Student: The target is L1c from Dikarya, possibly a single domain of it: MAPNTSRKQKITKTFTVDVSSPVENGVFDPASYAKYLIDHIKVDGAIGNLGNDVTVEENGNVVTIVSTTKFSGKYLKYLTKKYLKKNQLRDWIRFVSSKTNQYKLAFYQVTPEDEEDEE

The starting design is a 92-residue minibinder: NREAERLIRRIKRLQRRLLENITKRSRRLFRAIVLLQIQLQQVMRRMSEEEREEVRSQLSPRKVVRALSRVIPAEEVERILAKLGIRVFREQ

What does the site look like?

Tutor: Every structure and outcome here is computed, not measured. The binder's second helix lies across the target's hydrophobic Trp92, Phe107, Tyr108 and Val110, with helix 5 also covering Trp92. Binder arginines meet the target's acidic stretch, Glu113 to Glu118, and polar side chains reach the target's Glu24, Asn25 and Asn87. The best design so far serves as each candidate's parent.

Student: Take Arg28Val+Leu84Asn. Binder Arg28 forms a salt bridge with target Glu118, and Leu84 rests against target Trp92. Is this candidate predicted to bind worse?

Tutor: Yes, worse, so the parent stays. No reliable binding arrangement emerges. Losing a charge pair or putting an amide against tryptophan could each be responsible.

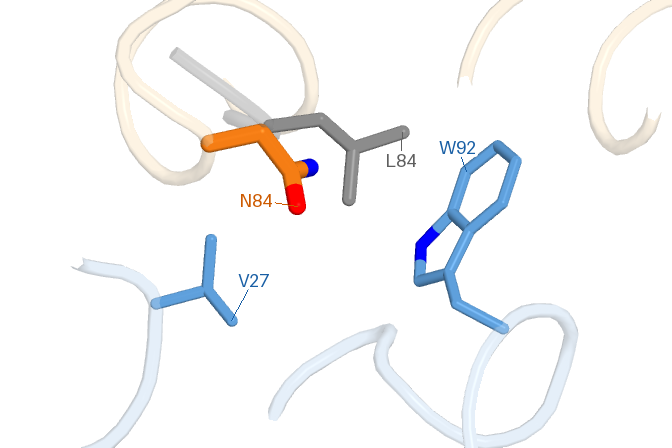
Leu84Asn beside target Val27 and Trp92, with the old side chain gray, the new one orange and target residues blue. Dashes in these pictures mark polar contacts in a single prediction; only those that persist from model to model count as bonds in the text.

Student: In helix 2, Gln41 grazes target Asn25, while Arg45 hydrogen-bonds to Asn25 and the target's Glu24 backbone. Is predicted binding preserved, improved or reduced following Gln41Asn+Arg45Asn?

Tutor: Reduced, and the binder's placement becomes uncertain. The shorter asparagines may not reach this polar edge.

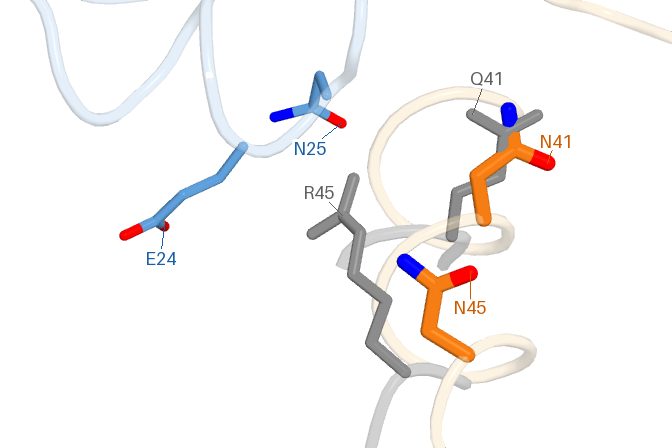
Gln41Asn+Arg45Asn near target Glu24 and Asn25.

Student: On that helix, Leu35 nestles among target Trp92, Tyr108 and Val110, and Ile38 meets target Phe107. Tighter or looser modelled binding after Leu35Phe+Ile38Met?

Tutor: Looser, with no dependable structure. Both replacements are hydrophobic, which suggests that shape matters too.

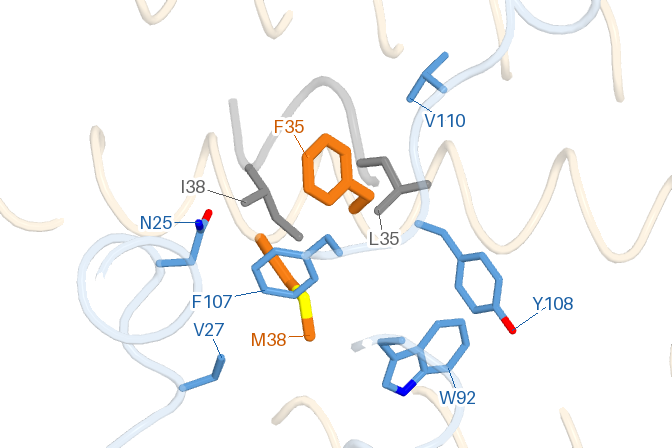
Leu35Phe+Ile38Met with target Trp92, Phe107, Tyr108 and Val110.

Student: Arg17, in helix 1, hydrogen-bonds to the backbone of target Glu115 and Glu116. Is Arg17His predicted to be a stronger or weaker binder than the parent?

Tutor: Neither, about on par, and a tie keeps the parent. His17 makes no lasting contact, but neighbouring arginines may suffice to hold the acidic stretch.

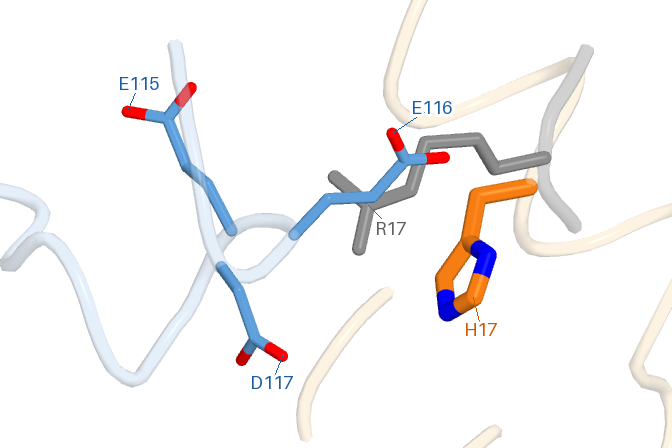
Arg17His beside target Glu115, Glu116 and Asp117.

Student: Does Leu35Thr, at the contact with target Trp92, Tyr108 and Val110, compromise predicted recognition?

Tutor: Yes, it does, and the complex is poorly defined. Threonine is shorter and more polar, so it probably covers that hydrophobic surface less well.

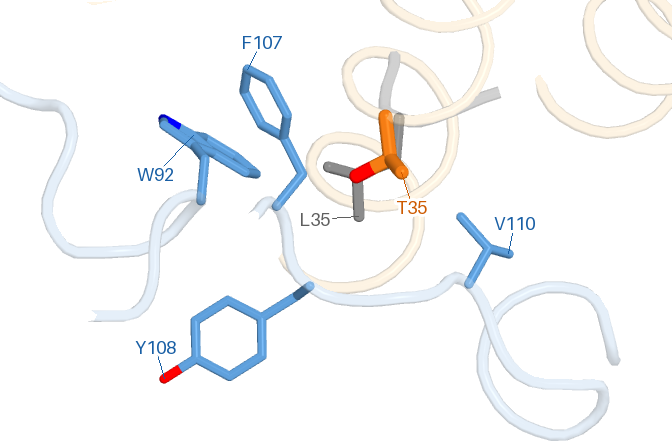
Leu35Thr among target Trp92, Phe107, Tyr108 and Val110.

Student: Arg13, in helix 1, pairs with target Glu115, and Arg45 bonds to target Glu24 and Asn25. Is Arg13Lys+Arg45Met better, worse or the same as the parent for predicted binding?

Tutor: About the same, so it isn't kept. Lys13 has no steady partner, and Met45 only brushes Glu24 and Asn25. Neither arginine seems essential.

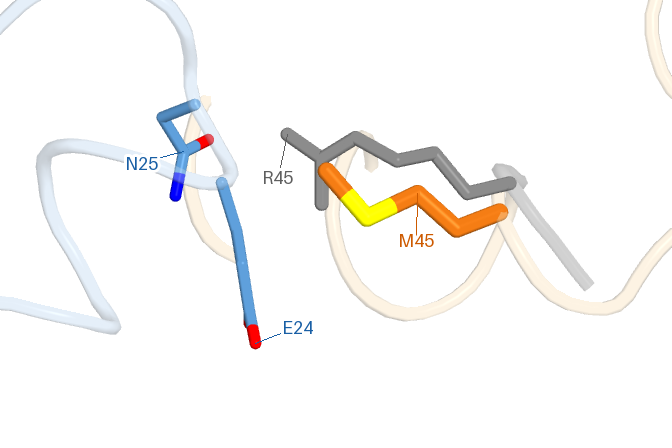
Arg45Met near target Glu24 and Asn25.

Student: Binder Ile38 touches target Phe107, while Gln42 hydrogen-bonds to target Ser21 and leans on Asn25. Is Ile38Asn+Gln42Ser expected to bind worse?

Tutor: Yes, worse, without a trustworthy placement. Asparagine may suit the aromatic ring poorly, and serine may be too short for glutamine's contacts.

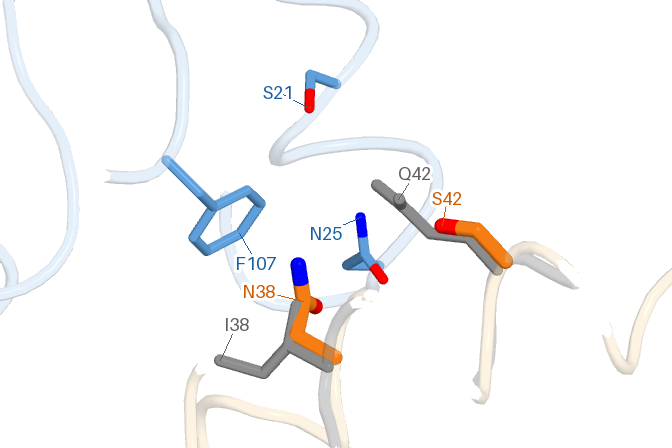
Ile38Asn+Gln42Ser with target Ser21, Asn25 and Phe107.

Student: Arg10, in helix 1, forms a salt bridge with target Glu115, and Leu35 sits on the hydrophobic patch. Is modelled binding preserved, improved or reduced following Arg10Met+Leu35Phe?

Tutor: Reduced, and the new contacts are unclear. Both candidates with Phe35 fall behind, suggesting crowding, though neither isolates it.

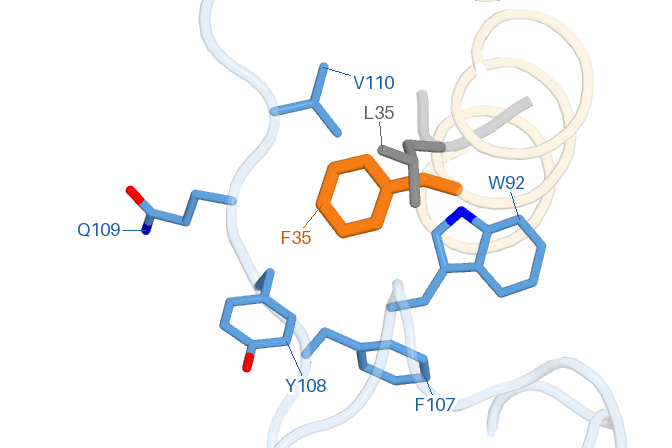
Leu35Phe among target Trp92, Phe107, Tyr108 and Val110.

Student: Arg10His+Gln42His changes the binder's partners for target Glu115 and Ser21. Tighter or looser predicted binding?

Tutor: Neither, really, so the parent stands. His10 hydrogen-bonds to Glu115, His42 skims target Glu24, and binder Arg31 gains a salt bridge with target Asp114. Gains and losses may cancel.

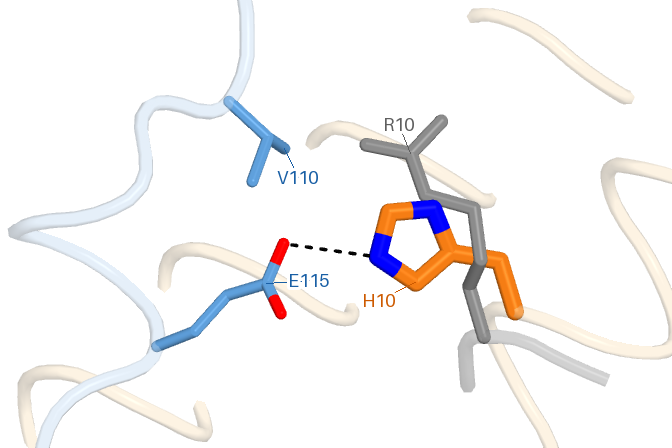
Arg10His near target Val110 and Glu115.

Student: What about Ile38Leu, facing target Phe107? Is it a stronger or weaker binder in the predictions?

Tutor: Neither, about level, and it isn't adopted. Leu38 still meets Phe107, so a similar aliphatic group appears acceptable, even though binder Gln42 and Arg45 lose their hydrogen bonds to target Ser21 and Asn25, respectively.

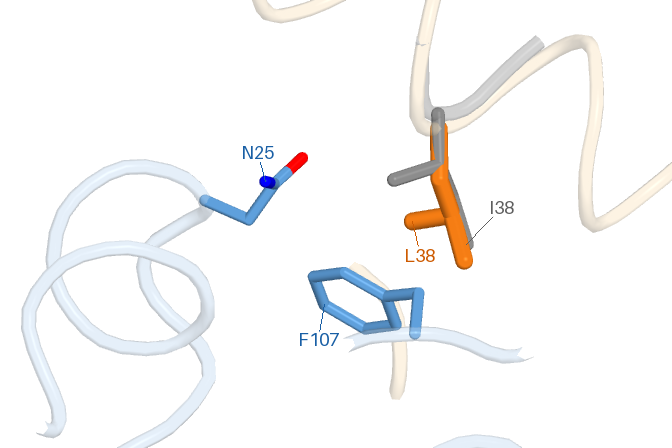
Ile38Leu beside target Asn25 and Phe107.

Student: Leu29, in helix 2, has only glancing contact with target Asp114. Does Leu29Arg compromise modelled recognition?

Tutor: No, predicted recognition improves, and this becomes the parent. Arg29 forms a salt bridge with target Asp117, plausibly making use of acidic surroundings that leucine hardly engages.

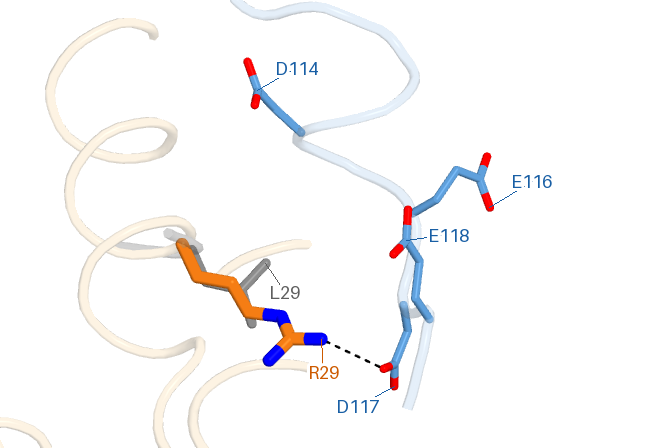
Leu29Arg with target Asp114, Glu116, Asp117 and Glu118.

Student: Leu35Asn+Ile38Phe alters the binder's contacts with target Trp92, Phe107, Tyr108 and Val110. Is expected binding better, worse or the same?

Tutor: Far worse, with no convincing bound structure. A polar amide on the hydrophobic patch and a bulky ring one turn away could both spoil the fit.

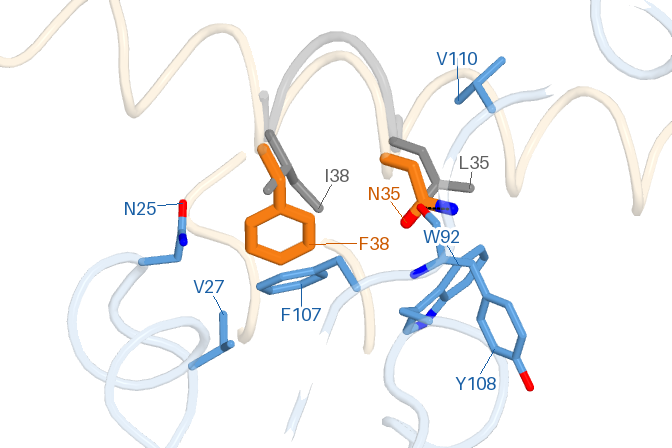
Leu35Asn+Ile38Phe among target Trp92, Phe107, Tyr108 and Val110.

Student: Lys83, in helix 5, hydrogen-bonds to the target's Asn87 backbone and lies against its Leu89. Is Lys83Ile predicted to bind worse?

Tutor: Yes, worse. Ile83 rests on target Gln88 instead. Its side chain cannot donate a hydrogen bond, which probably explains the drop.

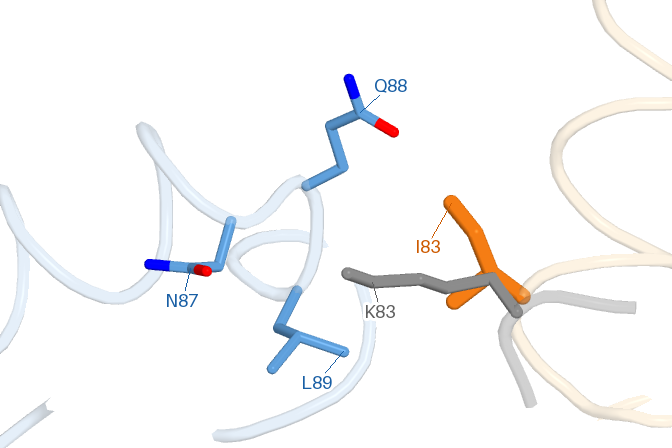
Lys83Ile beside target Asn87, Gln88 and Leu89.

Student: The parent's Arg29 pairs with target Asp117, and its Leu35 covers the hydrophobic patch. Is computed binding preserved, improved or reduced following Arg29Val+Leu35Val?

Tutor: Reduced, and the binder can't be placed reliably. Val35 may be too short, consistent with Leu35Thr, but the charge at 29 disappears too.

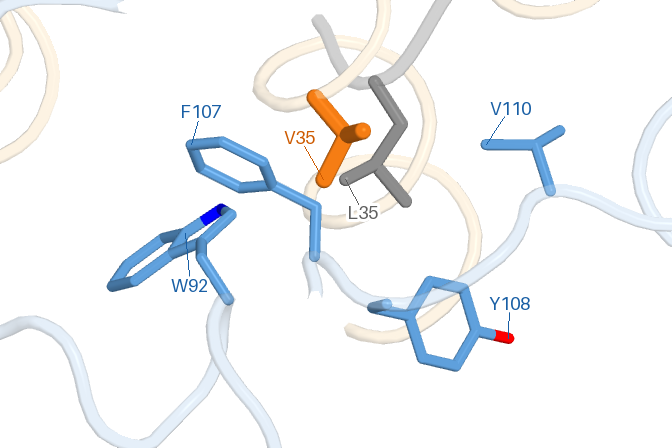
Leu35Val with target Trp92, Phe107, Tyr108 and Val110.

Student: Binder Gln41 scarcely reaches target Asn25, while Lys83 holds the target's Asn87 backbone. Tighter or looser predicted binding after Gln41Lys+Lys83Arg?

Tutor: Tighter, and both mutations join Arg29 in the parent. Lys41 hydrogen-bonds to Asn25's side chain and backbone. Arg83 bonds to the backbones of target Val27 and Asn87 and lies along Gln88 and Leu89. Binder Ile38 gains a backbone bond to Asn25, while Gln42 loses its bond to target Ser21. Long hydrogen-bond donors seem to suit this rim, though the credit can't be divided.

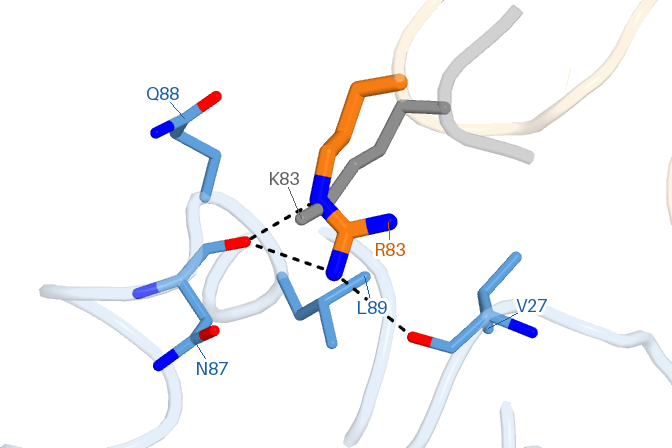
Lys83Arg near target Val27, Asn87, Gln88 and Leu89.

Student: Val34 in helix 2 and Leu84 in helix 5 both press on target Trp92. Is Val34Ile+Leu84Ala modelled as a stronger or weaker binder?

Tutor: Much weaker, with no settled arrangement. Alanine may leave the tryptophan uncovered, and isoleucine may crowd it.

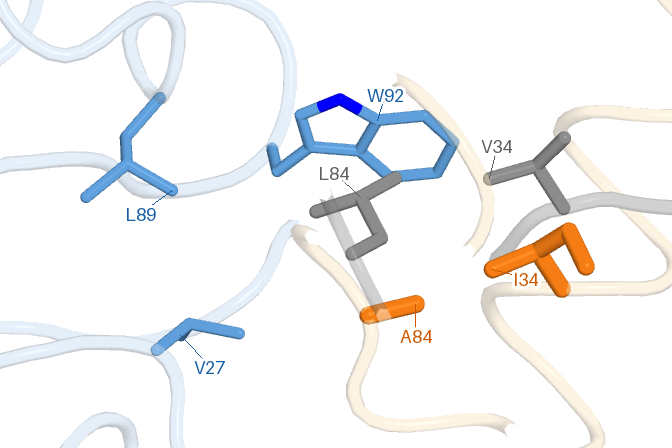
Val34Ile+Leu84Ala with target Val27, Leu89 and Trp92.

Student: Binder Arg29 has its salt bridge to target Asp117, while Lys63, in helix 4, has no consistent target contact. Does Arg29Ile+Lys63Asp compromise predicted recognition?

Tutor: No, it improves in the predictions, and both mutations are kept. Ile29 merely grazes target Asp114, and Asp63 has no steady target partner. Elsewhere, binder Arg13 gains a salt bridge with Asp117, and Arg17 and Arg25 gain bonds to the backbones of target Glu116 and Glu113, respectively. Binder Arg31 loses one to the target's Asp91 backbone. The acidic stretch may settle differently, but the mutated residues' own contacts don't explain the gain.

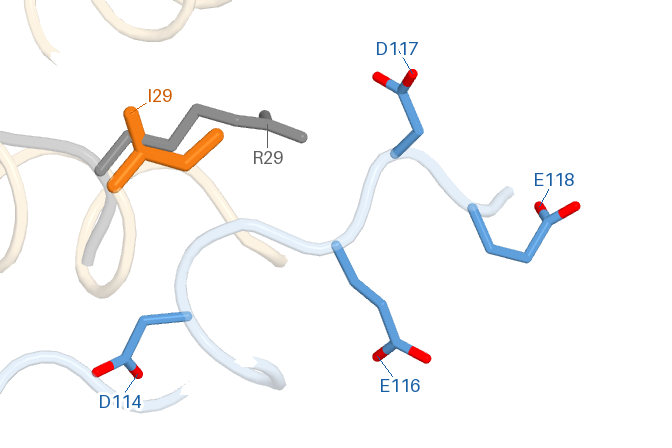
Arg29Ile beside target Asp114, Glu116, Asp117 and Glu118.

Student: Which design comes out best overall?

Tutor: The one carrying Leu29Ile+Gln41Lys+Lys63Asp+Lys83Arg relative to the start. It ranks far above the start in predicted binding, with a confidently modelled interface. Its sequence is: NREAERLIRRIKRLQRRLLENITKRSRRIFRAIVLLQIQLKQVMRRMSEEEREEVRSQLSPRDVVRALSRVIPAEEVERILARLGIRVFREQ

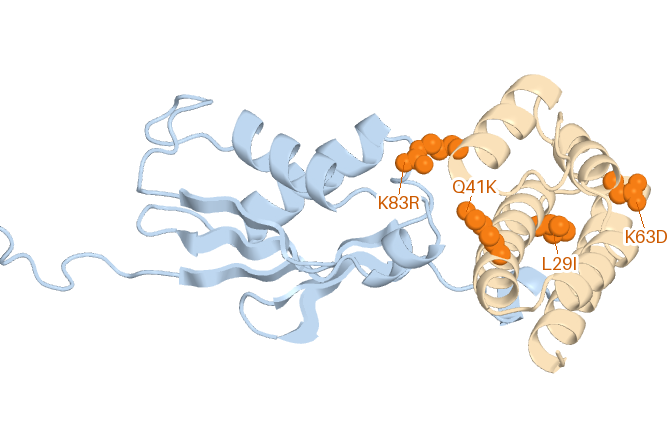
The final complex, with the target pale blue, the binder pale orange and side chains that differ from the start as orange spheres.

Student: So what does this target want from a binder?

Tutor: The predictions favor closely fitted aliphatic side chains over the target's Trp92, Phe107, Tyr108 and Val110. On the binder, that means leucine at 35, isoleucine or leucine at 38, Ala32 and Leu36 against Val110, and Val34, Ile80 and Leu84 around Trp92. Avoid shrinking, enlarging or adding polarity to this core. Every candidate changing 35 or 84 falls behind, although only Leu35Thr tests either position alone.

At the rim, they favor long donors: binder Lys41 and Arg83, taken together, reaching target Asn25 and the Val27 and Asn87 backbones. Avoid isoleucine at 83.

For the target's acidic stretch, the favored design offers arginines at 10, 13, 17, 25 and 28. Several appear individually replaceable, and position 29 need not be charged, so a broadly positive face probably matters more than any single salt bridge.